Designing a nanobody against protein BolA

The target is protein BolA from Hexapoda.

Target sequence: MATRVLRIRTLMQGPLSASHVDIINESHMHGVPPDSETHLKVVVVSPQFDGLSLLKRHQKVQELLKEELESGLHALSIIAKTEAEWAKMSGPVDPSPKCMGGFGK

Starting nanobody, numbered sequentially rather than by an antibody scheme: EVQLVESGGGVVQPGGSLRLSCVASRIIVSERIMAWYRQTPGNQRDWLATITSGGSLFYADSVKGRFTVSRDNAKNTVYLQMNSLRPEDTALYYCRDLLSDYWGQGTLVTVSS

Co-folded model of the target and the binder:
Amino acid sequence: MATRVLRIRTLMQGPLSASHVDIINESHMHGVPPDSETHLKVVVVSPQFDGLSLLKRHQKVQELLKEELESGLHALSIIAKTEAEWAKMSGPVDPSPKCMGGFGK
Amino acid sequence: EVQLVESGGGVVQPGGSLRLSCVASRIIVSERIMAWYRQTPGNQRDWLATITSGGSLFYADSVKGRFTVSRDNAKNTVYLQMNSLRPEDTALYYCRDLLSDYWGQGTLVTVSS
Repeated sequence: MATRVLRIRTLMQGPLSASHVDIINESHMHGVPPDSETHLKVVVVSPQFDGLSLLKRHQKVQELLKEELESGLHALSIIAKTEAEWAKMSGPVDPSPKCMGGFGK
Repeated sequence: EVQLVESGGGVVQPGGSLRLSCVASRIIVSERIMAWYRQTPGNQRDWLATITSGGSLFYADSVKGRFTVSRDNAKNTVYLQMNSLRPEDTALYYCRDLLSDYWGQGTLVTVSS
């Protein structure tokens, strides 16, 4: 049987065409076993959010996760970003040839 | 090891209908998140429809109201009923188990006058 995290990731990546999905299990903060999947934070980046208000983005995610919300997902926190918004937050800090900075100097 | 076998593709005139079937082995479709995709040459596979283990149905805007996904658990089969077909629906159609990332080999649908 697939875990709730795997089912949620799958619905974000498929139907929502998400380019980035991070699912954080916060259940340990609520007096349940740490591997319980009852309190989740979903970070999702999708082009389908372009032009949508924050409310509409959350509604899209919640509709896809309605079975989970009805069957044991007690708390769901959503961070829903467009690809443009995500790029600003990530920044261009990845390693580059300049990490070898003195090269040729 | 998992096999998904699509069938039901063919040639149909615009406005016509087809029903695609996806027979699964080594998984139980009622326990999976099953989806239909299609692909035209030179393009990525496009998501069309999903049926969850709980029976929830989701559709891409491009096919909503024309296509219907369903399943028959006794036959371990997922269906895509395609109505009001258009030339732009011409594609290779794939069944996919989203949870395990298995794909079928596809069935070709051609919509032309």

All structures and binding effects described here come from computation, and none has been measured.

1. Ser56Asn/Phe58Tyr, made in CDR2 of the starting nanobody, is predicted to bind far worse. In the parent sequence, binder Ser56 hydrogen-bonds to target Glu67, while binder Phe58 rests against target Glu63 and Leu64. Asparagine moves the polar group farther from the backbone, and tyrosine adds a hydroxyl to the ring. The candidate has no reliable docked arrangement, so neither mutation can be singled out.

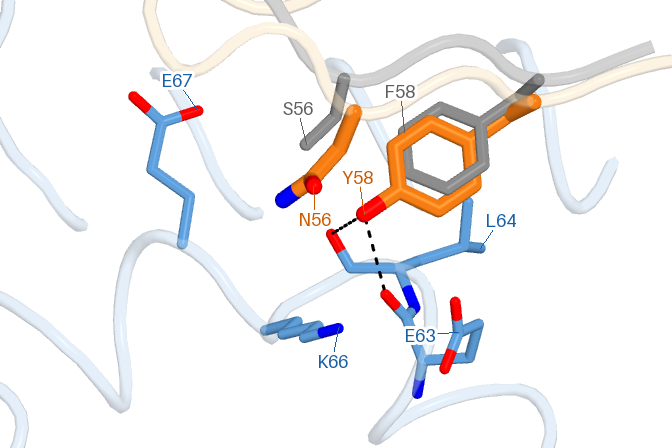
Binder mutations Phe58Tyr and Ser56Asn beside target Glu63, Leu64, Lys66 and Glu67, with old side chains in gray, new ones in orange and target residues in blue. In every panel, a dashed line is a polar contact in that particular model; only those that persist from model to model count as bonds in the text.

2. With Ile33Val/Ser56Asn/Leu99Met, predicted affinity falls sharply. Binder Ile33, in CDR1, lies against target Arg7, Thr10 and Leu11, and binder Leu99, in CDR3, meets target Ala2, Leu6, Arg7 and Thr10. Shortening one and making the other more flexible may loosen this packing, but the model cannot place the candidate with confidence. Asn56, shared with the previous candidate, is another suspect.

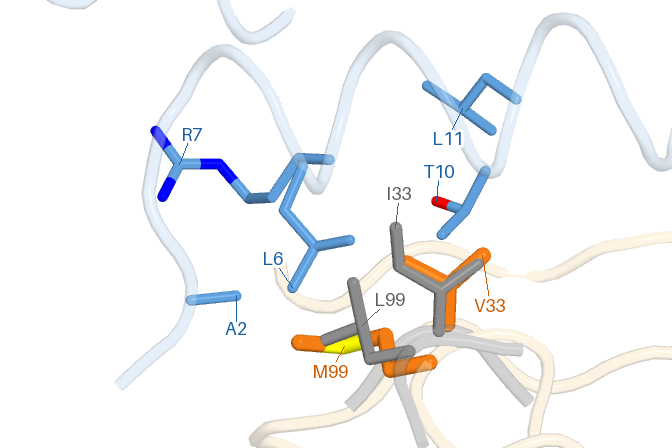
Leu99Met and Ile33Val near target Ala2, Leu6, Arg7, Thr10 and Leu11.

3. Ile33Glu/Thr52Ile/Leu99Ile is much inferior by the score. It puts a charge where binder Ile33 touches target Leu11, removes the CDR2 hydroxyl with which Thr52 can bond to target Glu67, and moves the branch point of binder residue 99. Burying a carboxylate is generally costly, although with no dependable pose that explanation remains a guess.

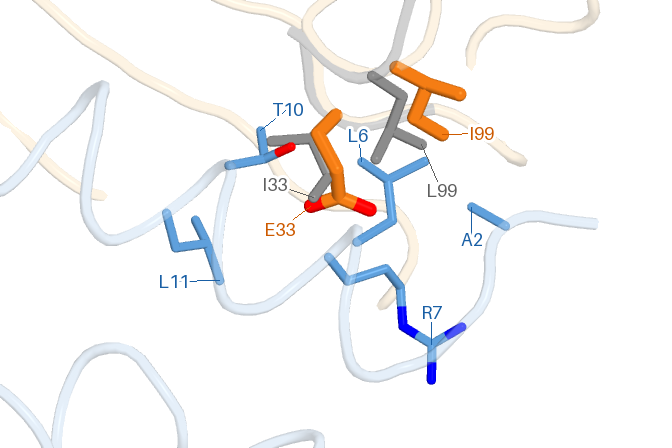
Leu99Ile and Ile33Glu, overlaid on the parent's pose, with target Ala2, Leu6, Arg7, Thr10 and Leu11.

4. Predicted binding is much weaker for Gly55Ile/Leu98Phe. The backbone of binder Gly55, in CDR2, hydrogen-bonds to target Glu67, and binder Leu98, in CDR3, contacts target Thr10. Both mutations add bulk, and isoleucine also restricts the backbone angles open to the loop. The docking is too uncertain to show which matters.

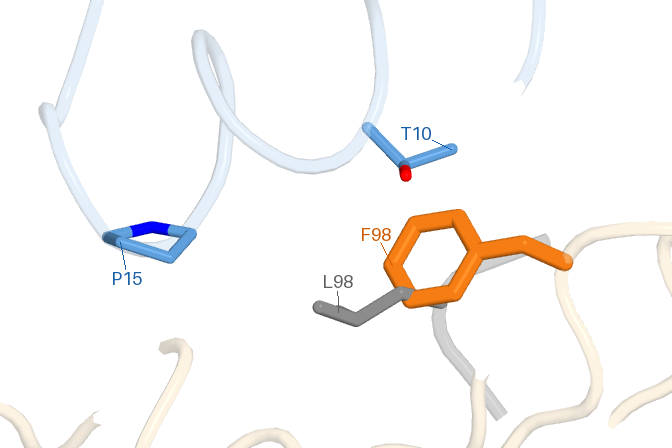
Leu98Phe next to target Thr10 and Pro15.

5. Thr50Val/Gly55Ala/Leu99Ile is expected to hurt binding. Binder Thr50, in CDR2, only grazes target Leu11 and Pro15, and valine keeps its shape while dropping the hydroxyl. The other mutations alter the binder's backbone contact with target Glu67 and its packing around target Leu6. These are modest chemical changes, yet no trustworthy pose emerges to explain their effect.

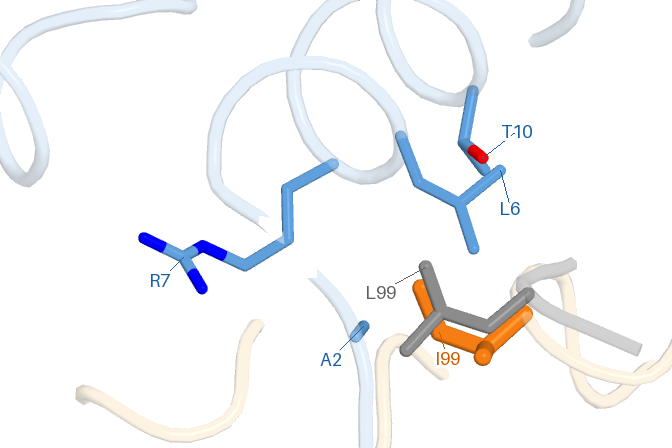
Leu99Ile among target Ala2, Leu6, Arg7 and Thr10.

6. For Ile33Trp/Gly54Asn, predicted affinity drops steeply. Tryptophan is much larger than the isoleucine that fits against target Arg7, Thr10 and Leu11. Asparagine adds a side chain at a CDR2 position that just brushes target Glu67. Crowding is plausible, but the complex is too poorly defined to confirm it.

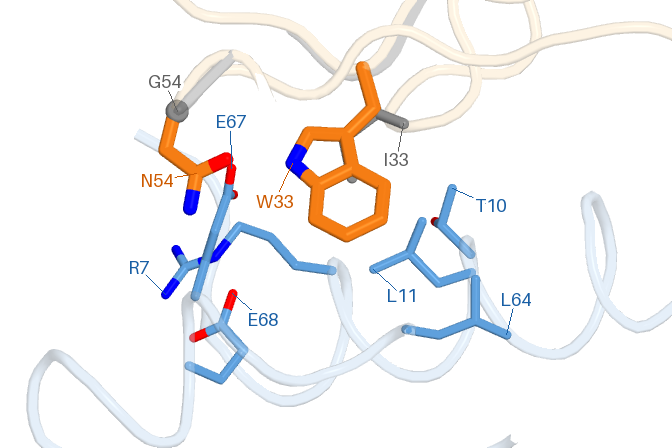
Ile33Trp and Gly54Asn, superimposed on the parent's pose, with target Arg7, Thr10, Leu11, Leu64, Glu67 and Glu68.

7. Ser56Arg/Phe58Tyr/Leu98Lys is predicted to bind considerably worse. Arginine might seem a natural partner for target Glu67, but it is far longer than the serine that bonds there. Lysine brings a positive charge to a leucine site beside target Thr10, on the helix that carries Arg7. Without a credible pose, these effects cannot be separated from that of binder Tyr58.

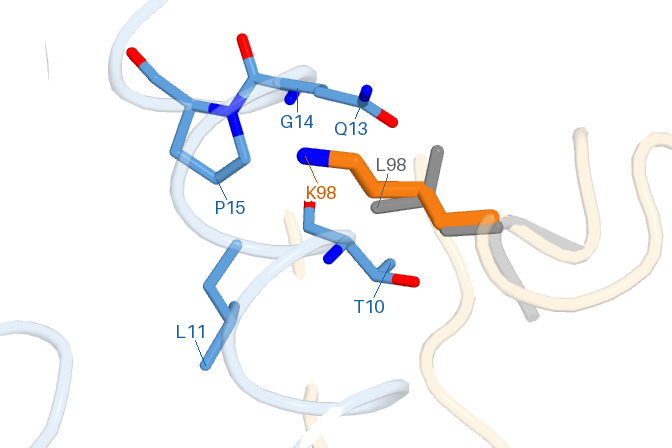
Leu98Lys, placed on the parent's pose, with target Thr10, Leu11, Gln13, Gly14 and Pro15.

8. Gly54Ala/Leu98Asn gives weaker predicted binding. Binder Ala54 and Thr52 now pack against target Glu67, and binder Asn98 still reaches target Thr10. However, binder Phe58 loses target Glu63, and binder Leu99 loses target Thr10. The gains apparently fail to offset these losses and the less hydrophobic side chain at position 98. The starting nanobody remains the parent sequence.

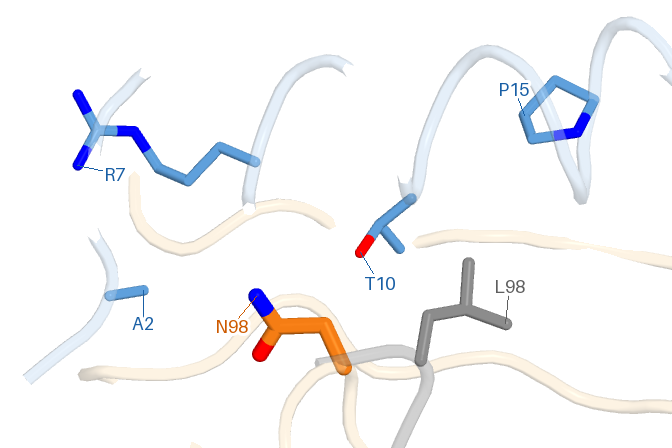
Leu98Asn with target Ala2, Arg7, Thr10 and Pro15.

9. With Gly55Pro/Phe58Tyr/Leu99Tyr, predicted affinity rises. The nanobody settles in a shifted pose. Binder Tyr99 keeps contact with target Arg7 and forms a backbone-to-backbone hydrogen bond with target Ala2, while binder Tyr58 sits against target Pro15 and Leu64. Proline has no backbone NH to donate, and binder residue 55 no longer holds a steady contact. Hydrogen bonding to target Glu67 passes from binder Gly55 and Ser56 to Ser53, and binder Ile33 trades target Arg7 for Glu67.

The benefit probably comes from this rearrangement as a whole. Tyr58 also appears in candidates 1 and 7, so its value cannot be judged apart from its companions. All three mutations enter the parent sequence.

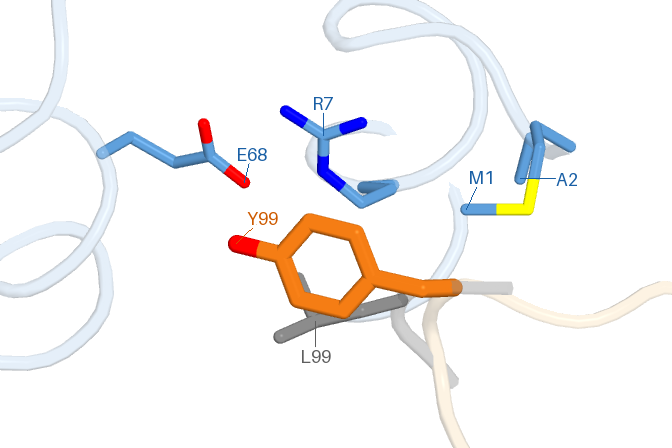
Leu99Tyr with target Met1, Ala2, Arg7 and Glu68, the old binder overlaid on the new pose.

10. Leu98Tyr/Tyr99Phe is predicted to bind better. Binder Leu98 offers only packing, against target Arg7, Thr10 and Leu11. Tyr98 packs against target Arg7, Leu11 and Glu68, and it hydrogen-bonds to Glu68 and to the backbone of Arg7 and Ile8. A ring tipped with a hydroxyl seems well suited to this partly polar site between helical segments.

Binder Phe99 gives up the backbone bond to target Ala2 but lies against target Arg7, Glu67 and Glu68, whose side-chain carbons can support a ring. Binder Asp101, also in CDR3, gains a hydrogen bond to the backbone of target Ala2. The mutations share the credit, and both are carried into the parent sequence.

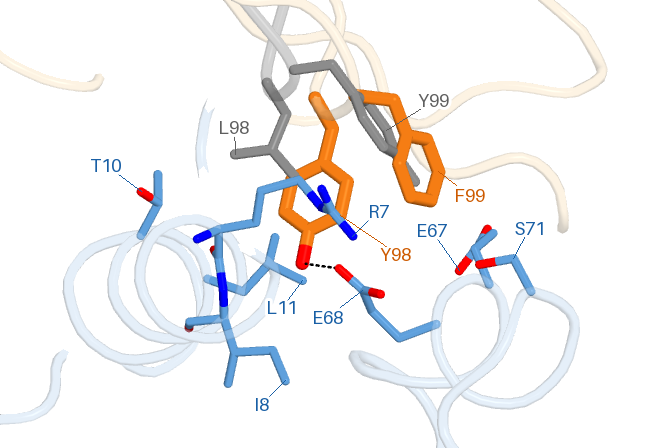
Leu98Tyr and Tyr99Phe with target Arg7, Ile8, Thr10, Leu11, Glu67, Glu68 and Ser71.

11. Gly54Lys/Tyr98Leu is far inferior by the score. Where glycine has no stable contact, binder Lys54 packs against target Lys66 and Glu67 and forms a salt bridge with target Glu70. But binder Leu98 cannot make the tyrosine's hydrogen bonds. Binder Phe99 leaves target Glu67 and Glu68, though it gains a backbone bond to target Ala2, and binder Asp101 loses its bond to target Met1. The disrupted CDR3 network likely outweighs the new salt bridge.

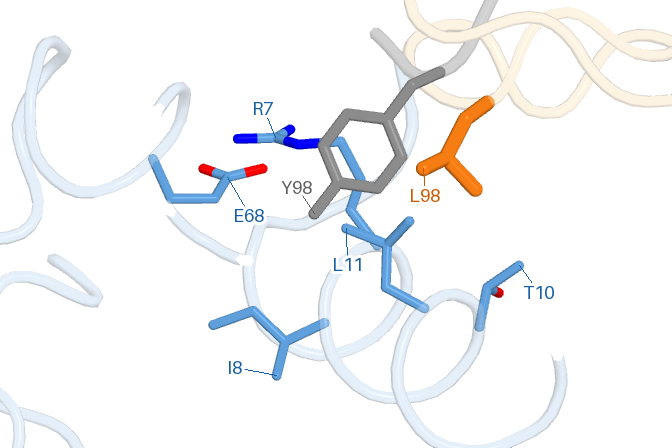
Tyr98Leu beside target Arg7, Ile8, Thr10, Leu11 and Glu68.

12. Ser53Leu/Asp101Ile is expected to hurt binding badly. Binder Ser53 bonds to target Glu67 through both backbone and side chain, and binder Asp101 bonds to the backbone of target Met1 and Ala2. Neither hydrocarbon replacement can form side-chain hydrogen bonds. The model finds no convincing pose, which is consistent with a need for at least one of these polar anchors.

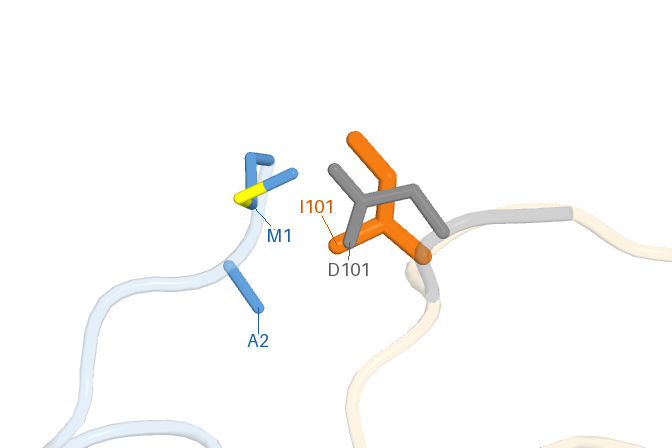
Asp101Ile, set on the parent's pose, with target Met1 and Ala2.

13. Predicted affinity falls markedly with Ile33Phe/Tyr98Leu. The pose shifts, with binder Phe33 keeping target Leu11 but exchanging Glu67 for Arg7. Binder Leu98 touches only target Thr10. Hydrogen bonding to target Glu67 moves from binder Ser53 back to Thr52 and Ser56, resembling the starting arrangement. Loss of Tyr98 is the feature shared with candidate 11, though the larger residue 33 may contribute.

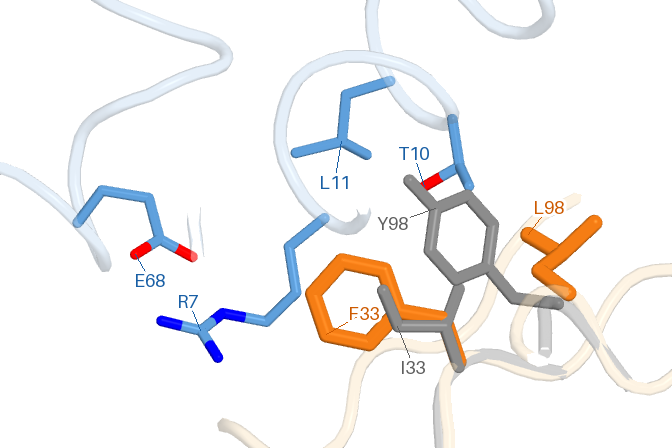
Tyr98Leu and Ile33Phe with target Arg7, Thr10, Leu11 and Glu68, the old binder superimposed on the new pose.

14. Tyr58Val/Tyr98Trp/Asp101Tyr has much weaker predicted binding. Valine shrinks the binder's cover over target Pro15 and Leu64, tryptophan replaces the hydroxyl-bearing ring near target Glu68 with a larger one, and tyrosine removes the carboxylate beside target Met1 and Ala2. With all these sites altered and no secure placement, the cause is unresolved.

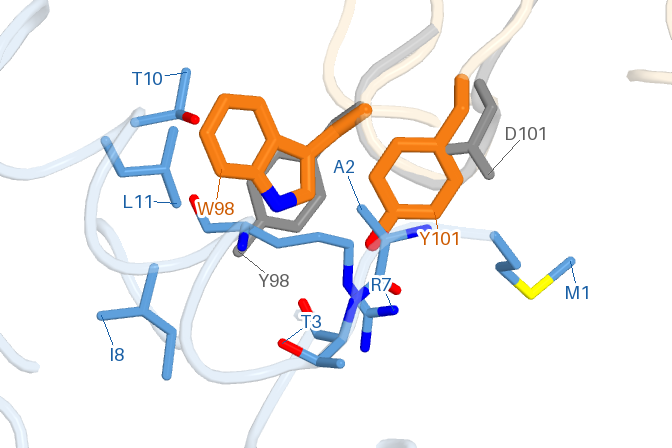
Tyr98Trp and Asp101Tyr, overlaid on the parent's pose, with target Met1, Ala2, Thr3, Arg7, Ile8, Thr10 and Leu11.

15. Tyr58Ile/Tyr98Leu/Phe99Leu is predicted to bind far worse. The nanobody moves, and binder Ile58 retains target Leu64 but not Pro15. Binder Leu98 now meets target Thr10 and Pro15, and binder Leu99 meets target Ala2, Leu6 and Thr10, so both have left Arg7 and Glu68. Binder framework residue Tyr37 gains a bond to the backbone of target Gly14, evidently too little compensation. Hydrophobic character alone does not seem to replace this set of rings.

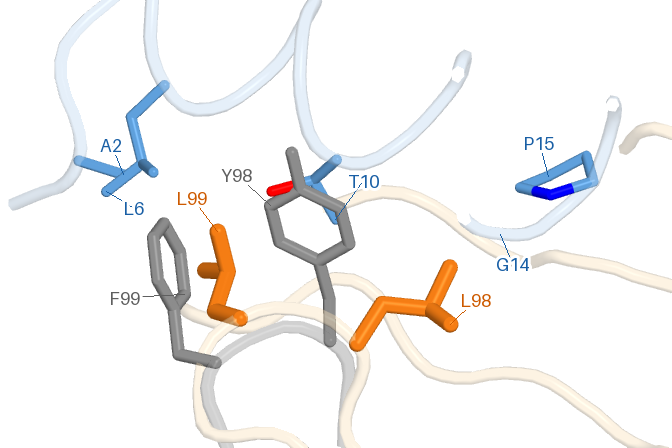
Tyr98Leu and Phe99Leu with target Ala2, Leu6, Thr10, Gly14 and Pro15, the old binder laid over the new pose.

16. Ser53Lys/Ser56Ala/Tyr58Trp lowers predicted affinity greatly. Binder Lys53 keeps the backbone bond to target Glu67 and adds a salt bridge with target Glu70, while binder Trp58 extends the ring's contacts to target Lys60 and Glu63. What disappears is the hydrogen bonding of the serine side chains, binder Ser53 to target Glu67 and binder Ser56 to target Glu63. These short-range bonds may be worth more than the added surface, although the contacts do not fully explain so large a drop.

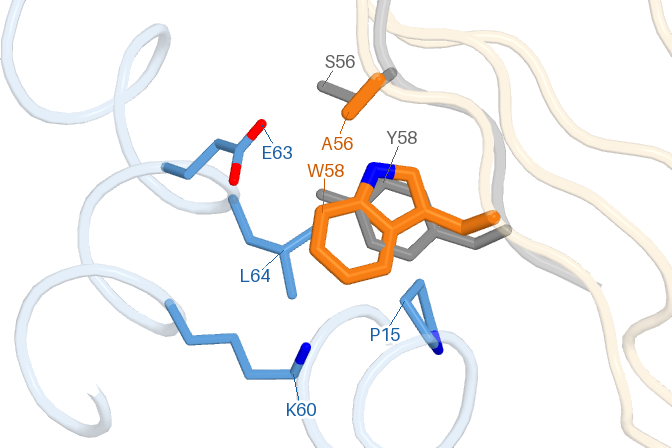
Tyr58Trp and Ser56Ala near target Pro15, Lys60, Glu63 and Leu64.

17. By the score, Ile33Phe/Gly54Lys is greatly inferior. Binder Ile33 fits against target Leu11 and Glu67, where a rigid ring may be too bulky, and binder Gly54 has no lasting contact to lose. No well-defined pose results. Since Tyr98 is intact, the result suggests that at least one of these mutations is unfavorable in its own right.

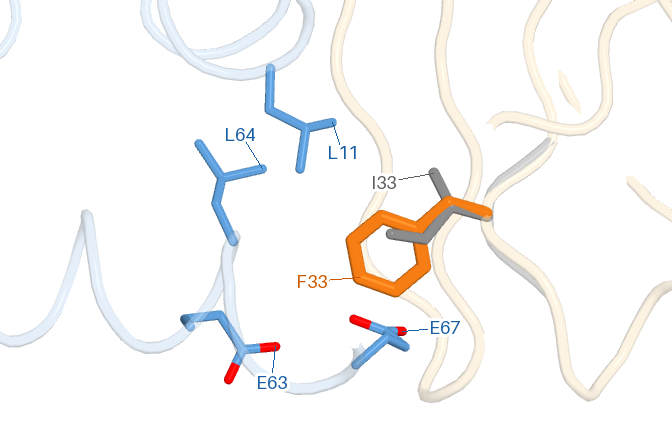
Ile33Phe, placed on the parent's pose, with target Leu11, Glu63, Leu64 and Glu67.

18. Predicted binding is weaker with Gly54Lys/Ser56Asn. Binder Lys54 packs against target Glu63 and forms a salt bridge with it, and binder Asn56 preserves the serine's hydrogen bond to the same residue. The contacts alone do not account for the decline. One possibility is that the loop needs glycine's conformational freedom next to Pro55, and another is that asparagine fits less well than serine.

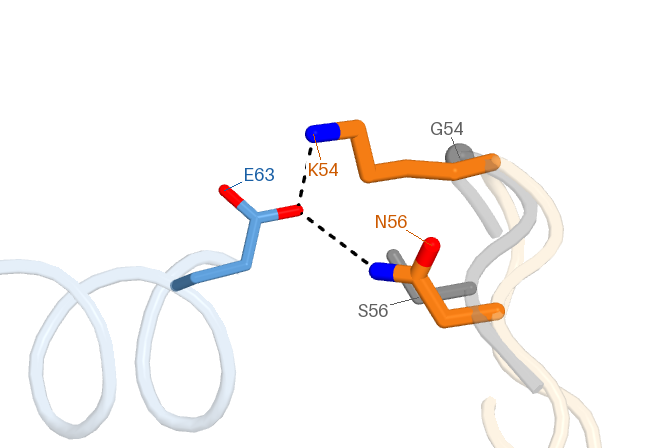
Ser56Asn and Gly54Lys beside target Glu63.

The best design overall is candidate 10, which carries Gly55Pro/Phe58Tyr/Leu98Tyr/Leu99Phe relative to the start. It is predicted to bind far better than the starting nanobody, and its interface is modelled with confidence.

Final sequence: EVQLVESGGGVVQPGGSLRLSCVASRIIVSERIMAWYRQTPGNQRDWLATITSGPSLYYADSVKGRFTVSRDNAKNTVYLQMNSLRPEDTALYYCRDYFSDYWGQGTLVTVSS

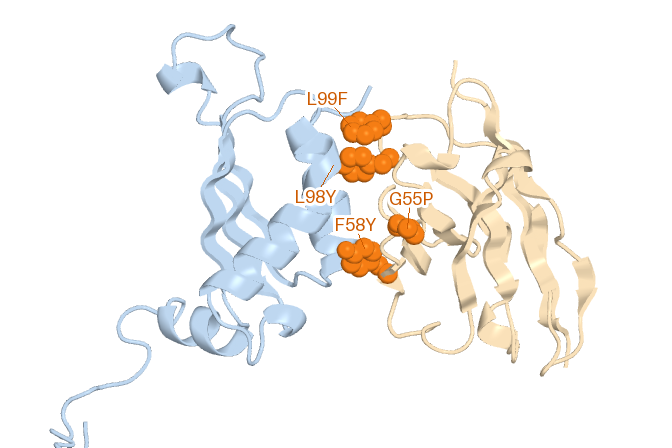
The whole final complex, with the target in pale blue, the binder in pale orange and the side chains that differ from the start as orange spheres.

Against BolA, the predictions favor aromatic packing combined with well-placed hydrogen bonds. In the binder's CDR3, they favor tyrosine at 98, bridging the target's Arg7 and Ile8 backbone and Glu68, with phenylalanine at 99 against target Arg7, Glu67 and Glu68. Binder Asp101 supplies a polar partner for the backbone of target Met1 and Ala2. In CDR2, the preference is for small hydroxyl side chains at 53 and 56, facing target Glu67 and Glu63, with Gly54 and Pro55 between them. Binder Tyr58, Thr50 and framework Trp47 gather around target Pro15, with Tyr58 also covering Leu64. A medium-sized aliphatic residue, Ile33, suits the space by target Leu11 and Glu67.

The predictions argue against replacing binder Tyr98, putting bulk or charge at 33, adding a side chain at 54, or removing the polar groups at 53, 56 and 101. Every candidate that gains a lysine salt bridge to target Glu63 or Glu70 is still predicted to bind worse. Because each candidate carries several mutations, these preferences are inferences from combinations and are less certain for any single residue.